# Side Chains at the Interface of a Minibinder and HlyU

The surface that this minibinder covers on the bacterial transcriptional activator HlyU has three parts: a hydrophobic helix near the N-terminus, a stretch of strand and loop bearing several charged side chains, and a helical region near the C-terminus. The binder, 93 residues long, meets them mainly with its second and third helices and the adjoining loops.

Target sequence: MSILKKLFGGGGTRGGNGASPPMTVVAEQVIDGVKVEAAPMPEGSGQYRLCALLSKEIGGEVKTHKLIRADVFPSRDDAVEAAFRKARRVIEEQGDALFR

Starting binder sequence: SIKKLILKEIKKVLRELVDGFNENLKVSLKESLNEKFVKQAFEITESYLSEGIYTERSILDFAEDVRDIVRNFKLSKKEAKIVLDIIEAILNQ

Folding the sequences together gives this model.
Amino acid sequence: MSILKKLFGGGGTRGGNGASPPMTVVAEQVIDGVKVEAAPMPEGSGQYRLCALLSKEIGGEVKTHKLIRADVFPSRDDAVEAAFRKARRVIEEQGDALFR
Amino acid sequence: SIKKLILKEIKKVLRELVDGFNENLKVSLKESLNEKFVKQAFEITESYLSEGIYTERSILDFAEDVRDIVRNFKLSKKEAKIVLDIIEAILNQ
């Protein structure tokens, strides 16, 4: 366990849990055999942060990769479009290395 | 090493954006444990690390995300140092 993960455990909520909200998938595409589920993260004031879950079946097992960036957008639809655009580039550059 | 290249680009971004940024600044992480910028730095770093940051393009993208954290949260030089320390700690795990 890294010291930084231990530090995050001190969220101070009832139940002793500072867990992040669940991801809400709002759109999906398949890009080069990779399933991309766009799940923009609300950042307040109607803004959304780029987030997507990428998955692929390799060797009979579904492998996943969570794509999270700092990019913030003024609407959910904008964040979805950005997520697919970024995911396409990452998939093209990395291929199956995303799922090592 | 690729880790040194990543840190070099991140330090460059911080020096450009934060006046008086000093990578030798000593900062306690305790007072920032629950700050949103700390959580975001963690999440983004882990995302890049699991992708494998093996190209010049990926390294520059990571550095640009650090720039976005600094701008979006209007980080002070102490807060920017915390971000650098988090990234360095994760990269050195």

All structures here are predictions, and all changes in binding are computed from them rather than measured. Each mutant is built on the running best, initially the starting design, and compared with it.

## Helix 2 and its adjoining loops

The substitution E51H is predicted to destabilize the complex. The binder's Glu51, in the loop after helix 2, forms a salt bridge with target Arg69, hydrogen-bonds to His65, and lies against His65, Val90 and Leu98. The mutant cannot be placed reliably on the target, so its contacts are unknown, but a largely neutral histidine would presumably forfeit the salt bridge.

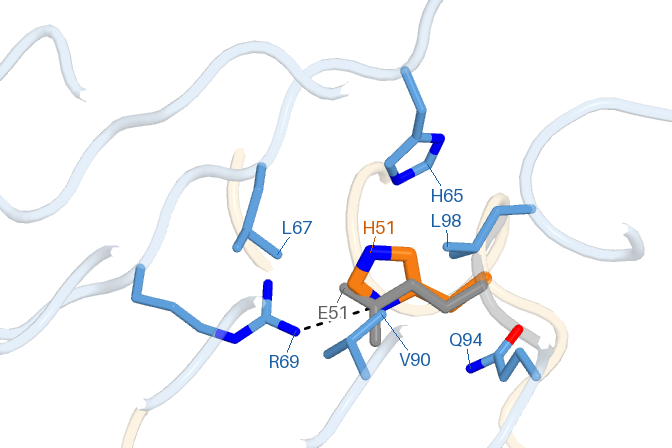
E51H is shown with the old side chain in gray, the new one in orange, and target residues including His65 and Arg69 in blue. The close-ups each come from a single predicted structure, whose polar contacts are dashed; the discussion ignores those that don't recur across predictions.

L33V/E51R underperforms in silico. Binder Leu33, a loop residue, normally rests on target Leu7, which the shorter valine may not reach. Arginine at position 51 would put a positive charge beside target Arg69. Either could be responsible, and the model offers no dependable arrangement to inspect.

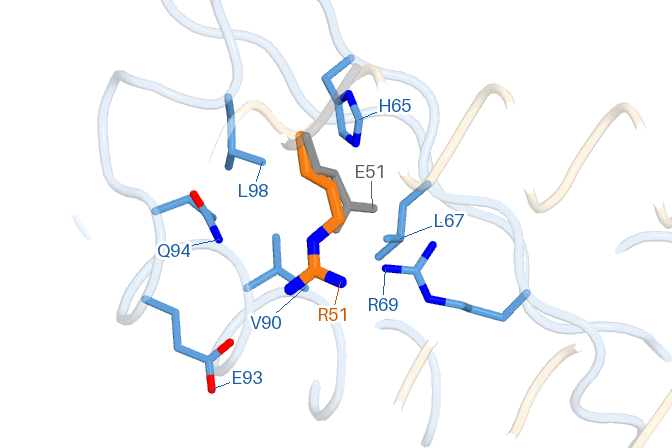
E51R is overlaid on the earlier pose, near target His65, Arg69 and Glu93.

With S47F, the binder underperforms the running best in silico. Its Ser47, on helix 2, hydrogen-bonds to the backbone of target Lys66 and Ile68 and also to Arg69. The mutant's placement is uncertain, but a phenyl ring cannot make those bonds and is probably too bulky to sit so near the strand.

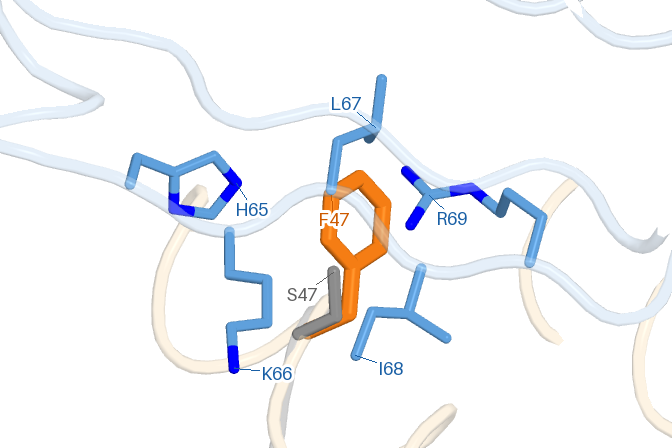
S47F is superimposed on the earlier pose beside target residues His65 through Arg69.

S47E is predicted to destabilize the complex severely. Glutamate might seem a natural partner for target Arg69, yet no convincing bound structure emerges. Unlike serine, it cannot donate a side-chain hydrogen bond, and its length probably suits this close approach to the target backbone poorly.

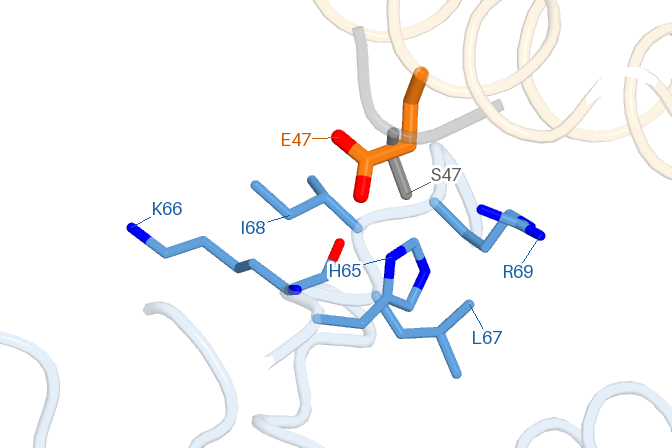
S47E is laid onto the earlier pose, with target Lys66, Ile68 and Arg69 nearby.

The double mutant E43I/I90A underperforms in silico. Binder Glu43 pairs with target Arg49 and touches Ile68, while binder Ile90, on helix 4, covers target Leu4. One substitution removes a charge and the other trims a hydrophobic side chain. Their effects cannot be separated, and the binding geometry is unresolved. The starting design remains the running best.

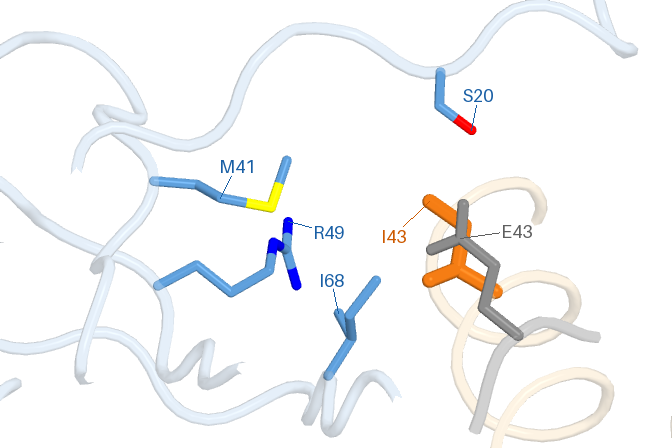
E43I appears with target Ser20, Met41, Arg49 and Ile68.

## Around the target's strands

K39R/N72R is predicted to stabilize the complex greatly. On helix 3, binder Asn72 only grazes target Ala70 and Val72. Arginine reaches farther, forming a salt bridge with the target's Glu43, hydrogen-bonding to the Ala70 backbone and resting on Val72, although it also approaches the positive Arg49. On helix 2, binder Arg39 loses the hydrogen bond that lysine makes to target Ser20. The contacts suggest that position 72 supplies the gain, but neither substitution is tested alone. Both enter the running best.

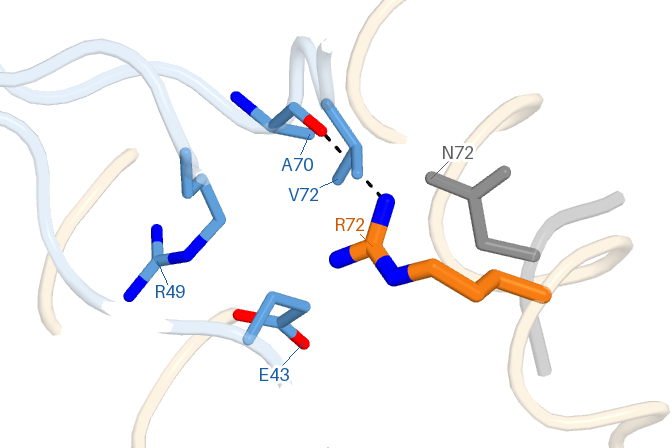
N72R is shown among target Glu43, Arg49, Ala70 and Val72.

I44Q/S50T underperforms the new running best by a wide margin in silico. On helix 2, binder Ile44 lies against target Arg69, and binder Ser50 hydrogen-bonds to target His65. Glutamine makes a packing position polar, and threonine adds a branch that may misdirect the hydroxyl. Without a trustworthy model of the mutant complex, both explanations are tentative.

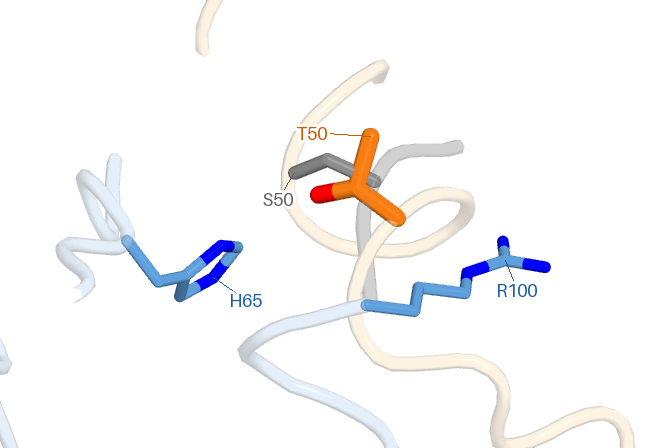
S50T is overlaid on the earlier pose beside target His65 and Arg100.

S47N/E51Y is predicted to destabilize the complex strongly. Binder Asn47 keeps the hydrogen bonds to target Lys66 and Arg69 but loses serine's contacts with Ile68. Binder Tyr51 spreads over target His65, Val90, Gln94 and Leu98, yet offers Arg69 a hydrogen bond in place of a salt bridge. The broader packing apparently fails to repay these losses.

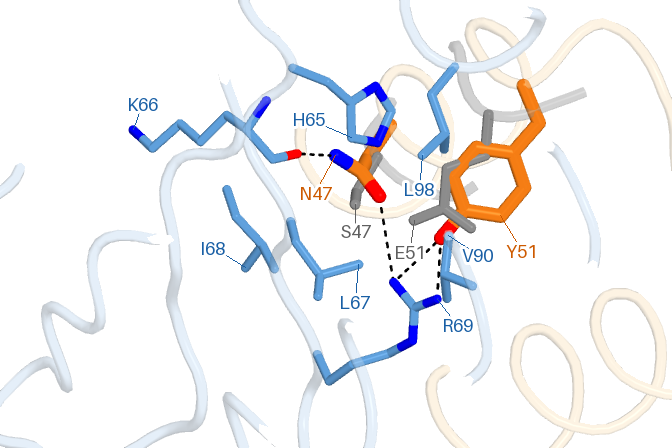
S47N/E51Y is drawn with target His65 through Arg69, Val90 and Leu98.

## The charged face of helix 3

In silico, R57Y underperforms the running best. Binder Arg57 forms a salt bridge with target Glu93 while lying close to the like-charged Arg89. Tyrosine removes that repulsion and hydrogen-bonds to Arg89, but gives up Glu93. The ion pair seems to be worth more than the relief.

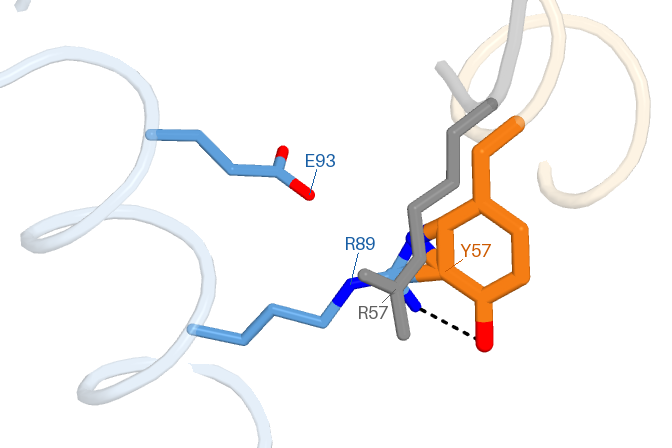
R57Y is shown beside target Arg89 and Glu93.

D61A/R72K is predicted to destabilize the complex substantially. Binder Lys72 reproduces the contacts of arginine, whereas Ala61 loses the salt bridge that aspartate makes with target Arg89. The missing carboxylate is the likelier cause, perhaps because it offsets the positive charge near binder Arg57, though the paired substitutions leave this unproven.

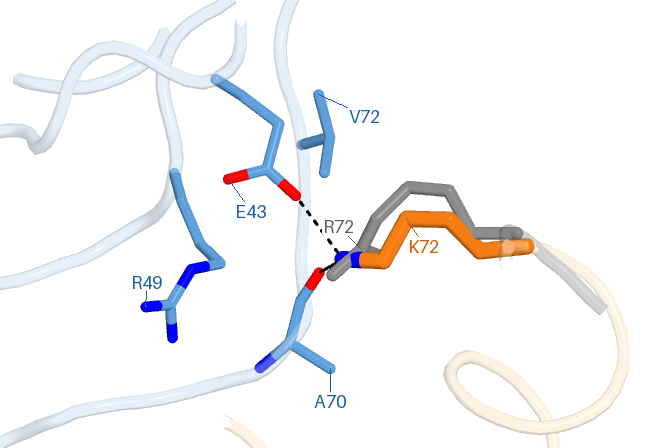
R72K appears with target Glu43, Arg49, Ala70 and Val72.

R39K/D68K outperforms the running best in silico. Binder Asp68 sits near another acid, target Asp71. Lysine turns that repulsion into a salt bridge and also lies against target Ala70. Binder position 39 returns to its original lysine, now touching target Phe8. The charge reversal plausibly explains the gain, although the reversion may contribute, and both are carried forward.

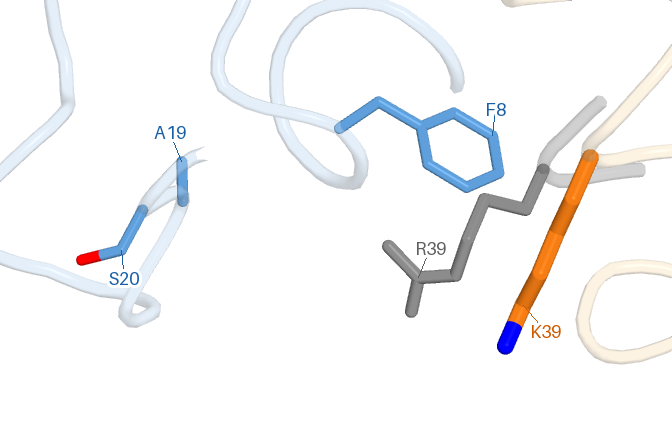
R39K is shown near target Phe8, Ala19 and Ser20.

## The target's N-terminal helix and the wider interface

L33M/I44Y underperforms markedly in silico. Binder Leu33 contacts target Ile3 and Leu7, and methionine keeps only Leu7. Binder Tyr44 preserves isoleucine's packing against target Ile68, Arg69 and Ala70 and adds a hydrogen bond to Arg49. Elsewhere, binder Leu29 parts from target Leu4. Thinner hydrophobic coverage may matter, but the contacts do not fully explain so large a decline.

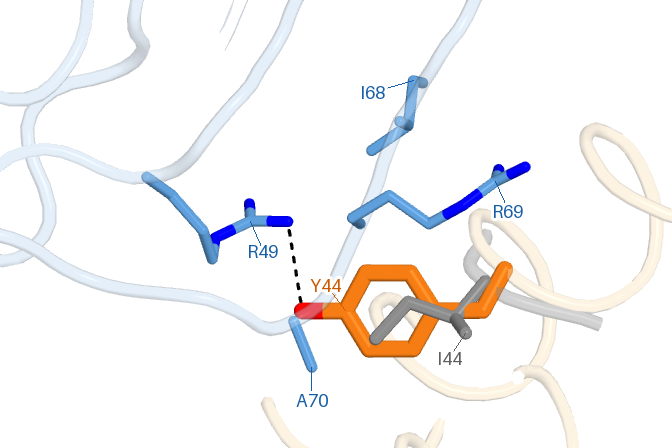
I44Y is drawn with target Arg49, Ile68, Arg69 and Ala70.

I86R is predicted to destabilize the complex sharply. Binder Ile86, on helix 4, only brushes target Leu4, and arginine finds no lasting partner. The binder shifts, however, and its Leu29, Leu33 and Phe42 lose their respective contacts with target Leu4, Leu7 and Phe8. Isoleucine probably supports a hydrophobic cluster that accommodates a charge poorly.

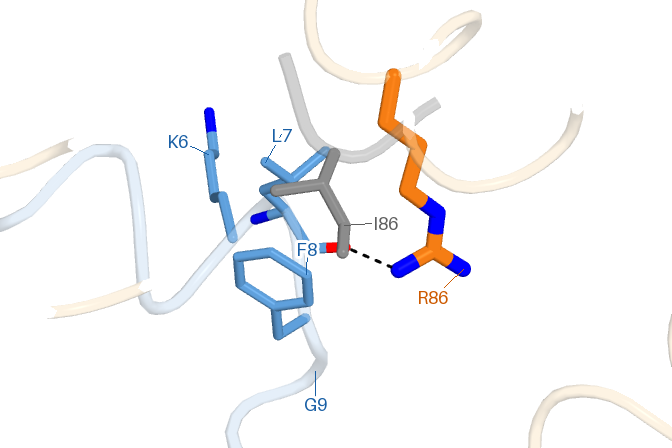
I86R is shown with the old binder laid onto the new pose, near target Lys6 through Gly9.

S58F outperforms in silico and becomes the running best. Neither serine nor phenylalanine at this helix 3 position contacts the target consistently. New packing appears elsewhere: binder Leu33 and Val38 meet target Phe8, and binder Glu51 meets target Gln94. The ring may act indirectly by adjusting the binder's own structure, but the contacts do not reveal how.

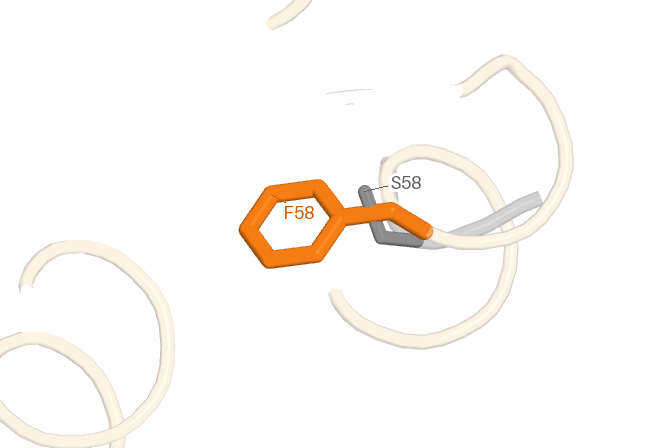
S58F is shown with no target residue close enough to be drawn.

The pair L33M/V38L is predicted to destabilize the complex considerably. Binder Leu33 lies against target Leu7 and Phe8, whereas methionine holds neither. On helix 2, replacing Val38 with leucine moves its contact from target Phe8 to Leu7. Both positions thus leave the aromatic ring, suggesting that shape matters here as well as hydrophobicity.

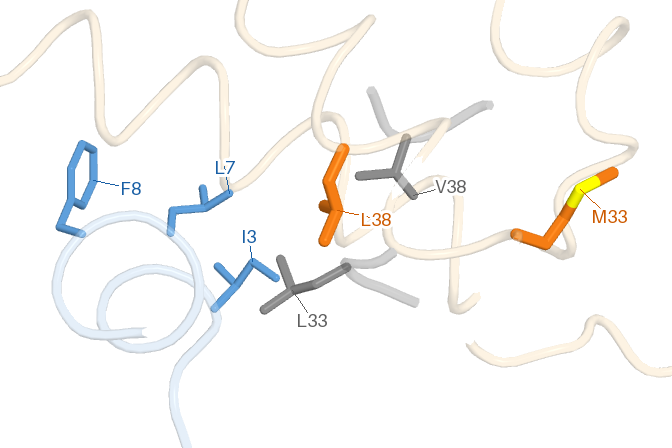
L33M/V38L appears beside target Ile3, Leu7 and Phe8.

## The target's central loop and the outlying contacts

D65E/Q93M greatly underperforms the running best in silico. Binder Glu65 retains aspartate's hydrogen bond to the target Ala70 backbone and its proximity to Asp71, but its packing moves from Ala70 to Arg69. At the binder's C-terminus, methionine loses the hydrogen bond and packing that Gln93 makes with target Ser2. The backbone of binder Gly52 also loses a bond to target Gln94, so several small disruptions may add up.

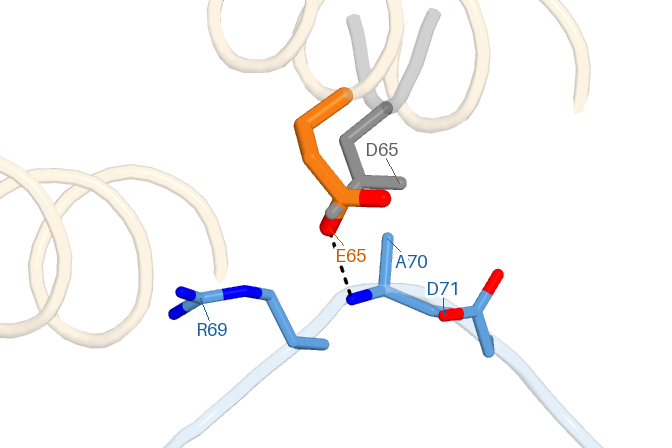
D65E is shown with target Arg69, Ala70 and Asp71.

Y48A/I53G is predicted to destabilize the complex severely. Binder Tyr48, on helix 2, both hydrogen-bonds to target Arg69 and lies against it. In the following loop, Ile53 covers target Gln94 and Ala97 and bonds to Gln94 through its backbone. The mutant has no well-defined placement, plausibly because both side chains are stripped away and glycine loosens the loop.

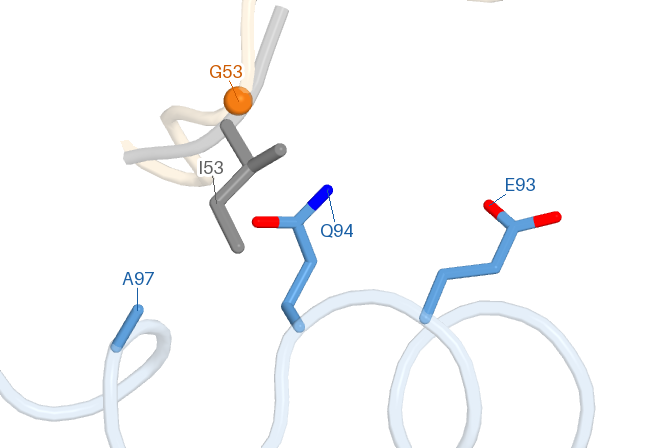
I53G is drawn beside target Glu93, Gln94 and Ala97.

With E43R, the binder underperforms heavily in silico. Its Glu43 pairs with target Arg49 and touches Ile68, while arginine abandons both for target Pro21, probably repelled by Arg49. Binder Gln40 gains a hydrogen bond to target Arg49, but binder Arg72 loses its bond to the target Ala70 backbone.

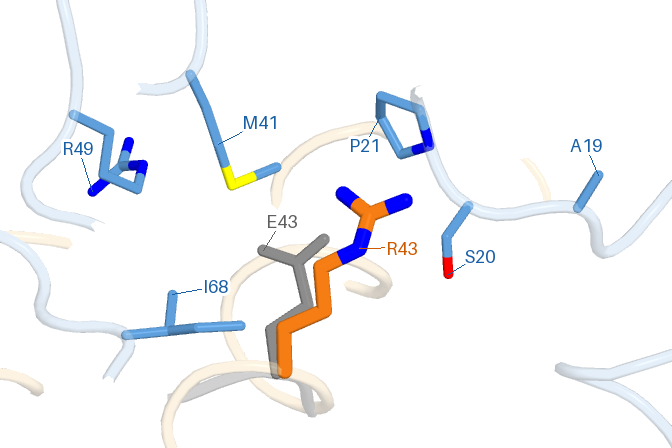
E43R appears among target residues including Pro21, Arg49 and Ile68.

L29F/D65I is predicted to destabilize the complex strongly. Binder Leu29, in a loop, makes only glancing contact with target Leu4, and phenylalanine may fit that space poorly. Isoleucine at binder position 65 cannot reproduce aspartate's hydrogen bond to the target Ala70 backbone. The modelled complex is too uncertain to distinguish these possibilities.

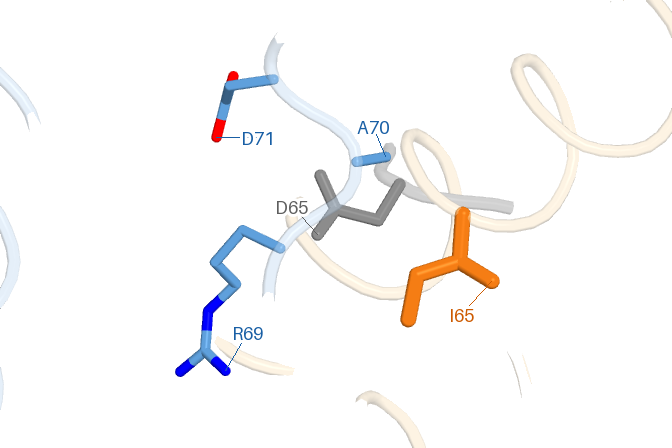
D65I is overlaid on the earlier pose near target Arg69, Ala70 and Asp71.

## The interface as a whole

The best design overall carries S58F/D68K/N72R and far outperforms the starting design in silico.

Final binder sequence: SIKKLILKEIKKVLRELVDGFNENLKVSLKESLNEKFVKQAFEITESYLSEGIYTERFILDFAEDVRKIVRRFKLSKKEAKIVLDIIEAILNQ

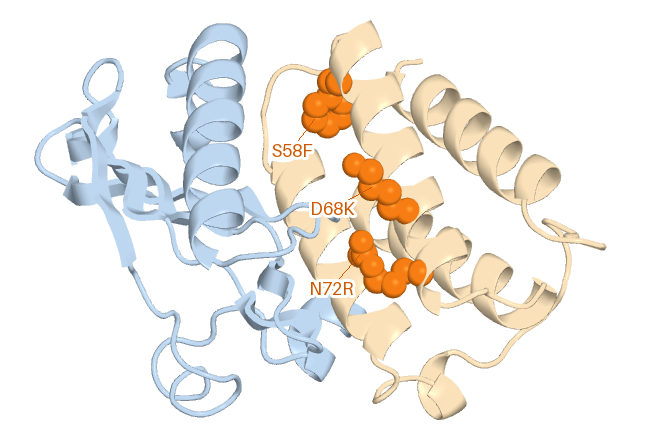
The final complex shows the target in pale blue, the binder in pale orange, and the side chains of S58F/D68K/N72R as orange spheres.

The predictions favor a binder that surrounds target Arg69 and the strand before it. On the binder, this means a small hydroxyl at position 47, an acid at 51, and another acid at 43 to meet target Arg49. Binder Ile44, Tyr48, Ser50 and Ile53 add packing and hydrogen bonds, although the evidence for each comes from double mutants.

Along helix 3, the predictions favor complementary charge: binder Arg57 opposite target Glu93, Lys68 opposite target Asp71, and Arg72 reaching the target Ala70 backbone. Paired substitutions also argue for keeping the binder's aspartates at 61 and 65, while Phe58 seems to help indirectly. Target Leu4, Leu7 and Phe8 are best served in the models by closely fitted hydrophobic side chains, namely binder Leu33, Val38, Phe42 and Ile90, with Ile86 in support.

The changes to avoid in the binder, by these predictions, are larger side chains at 47, loss or reversal of the negative charges at 43 and 51, a charge at 86, and even conservative-looking swaps that pull hydrophobic residues off the target's N-terminal helix.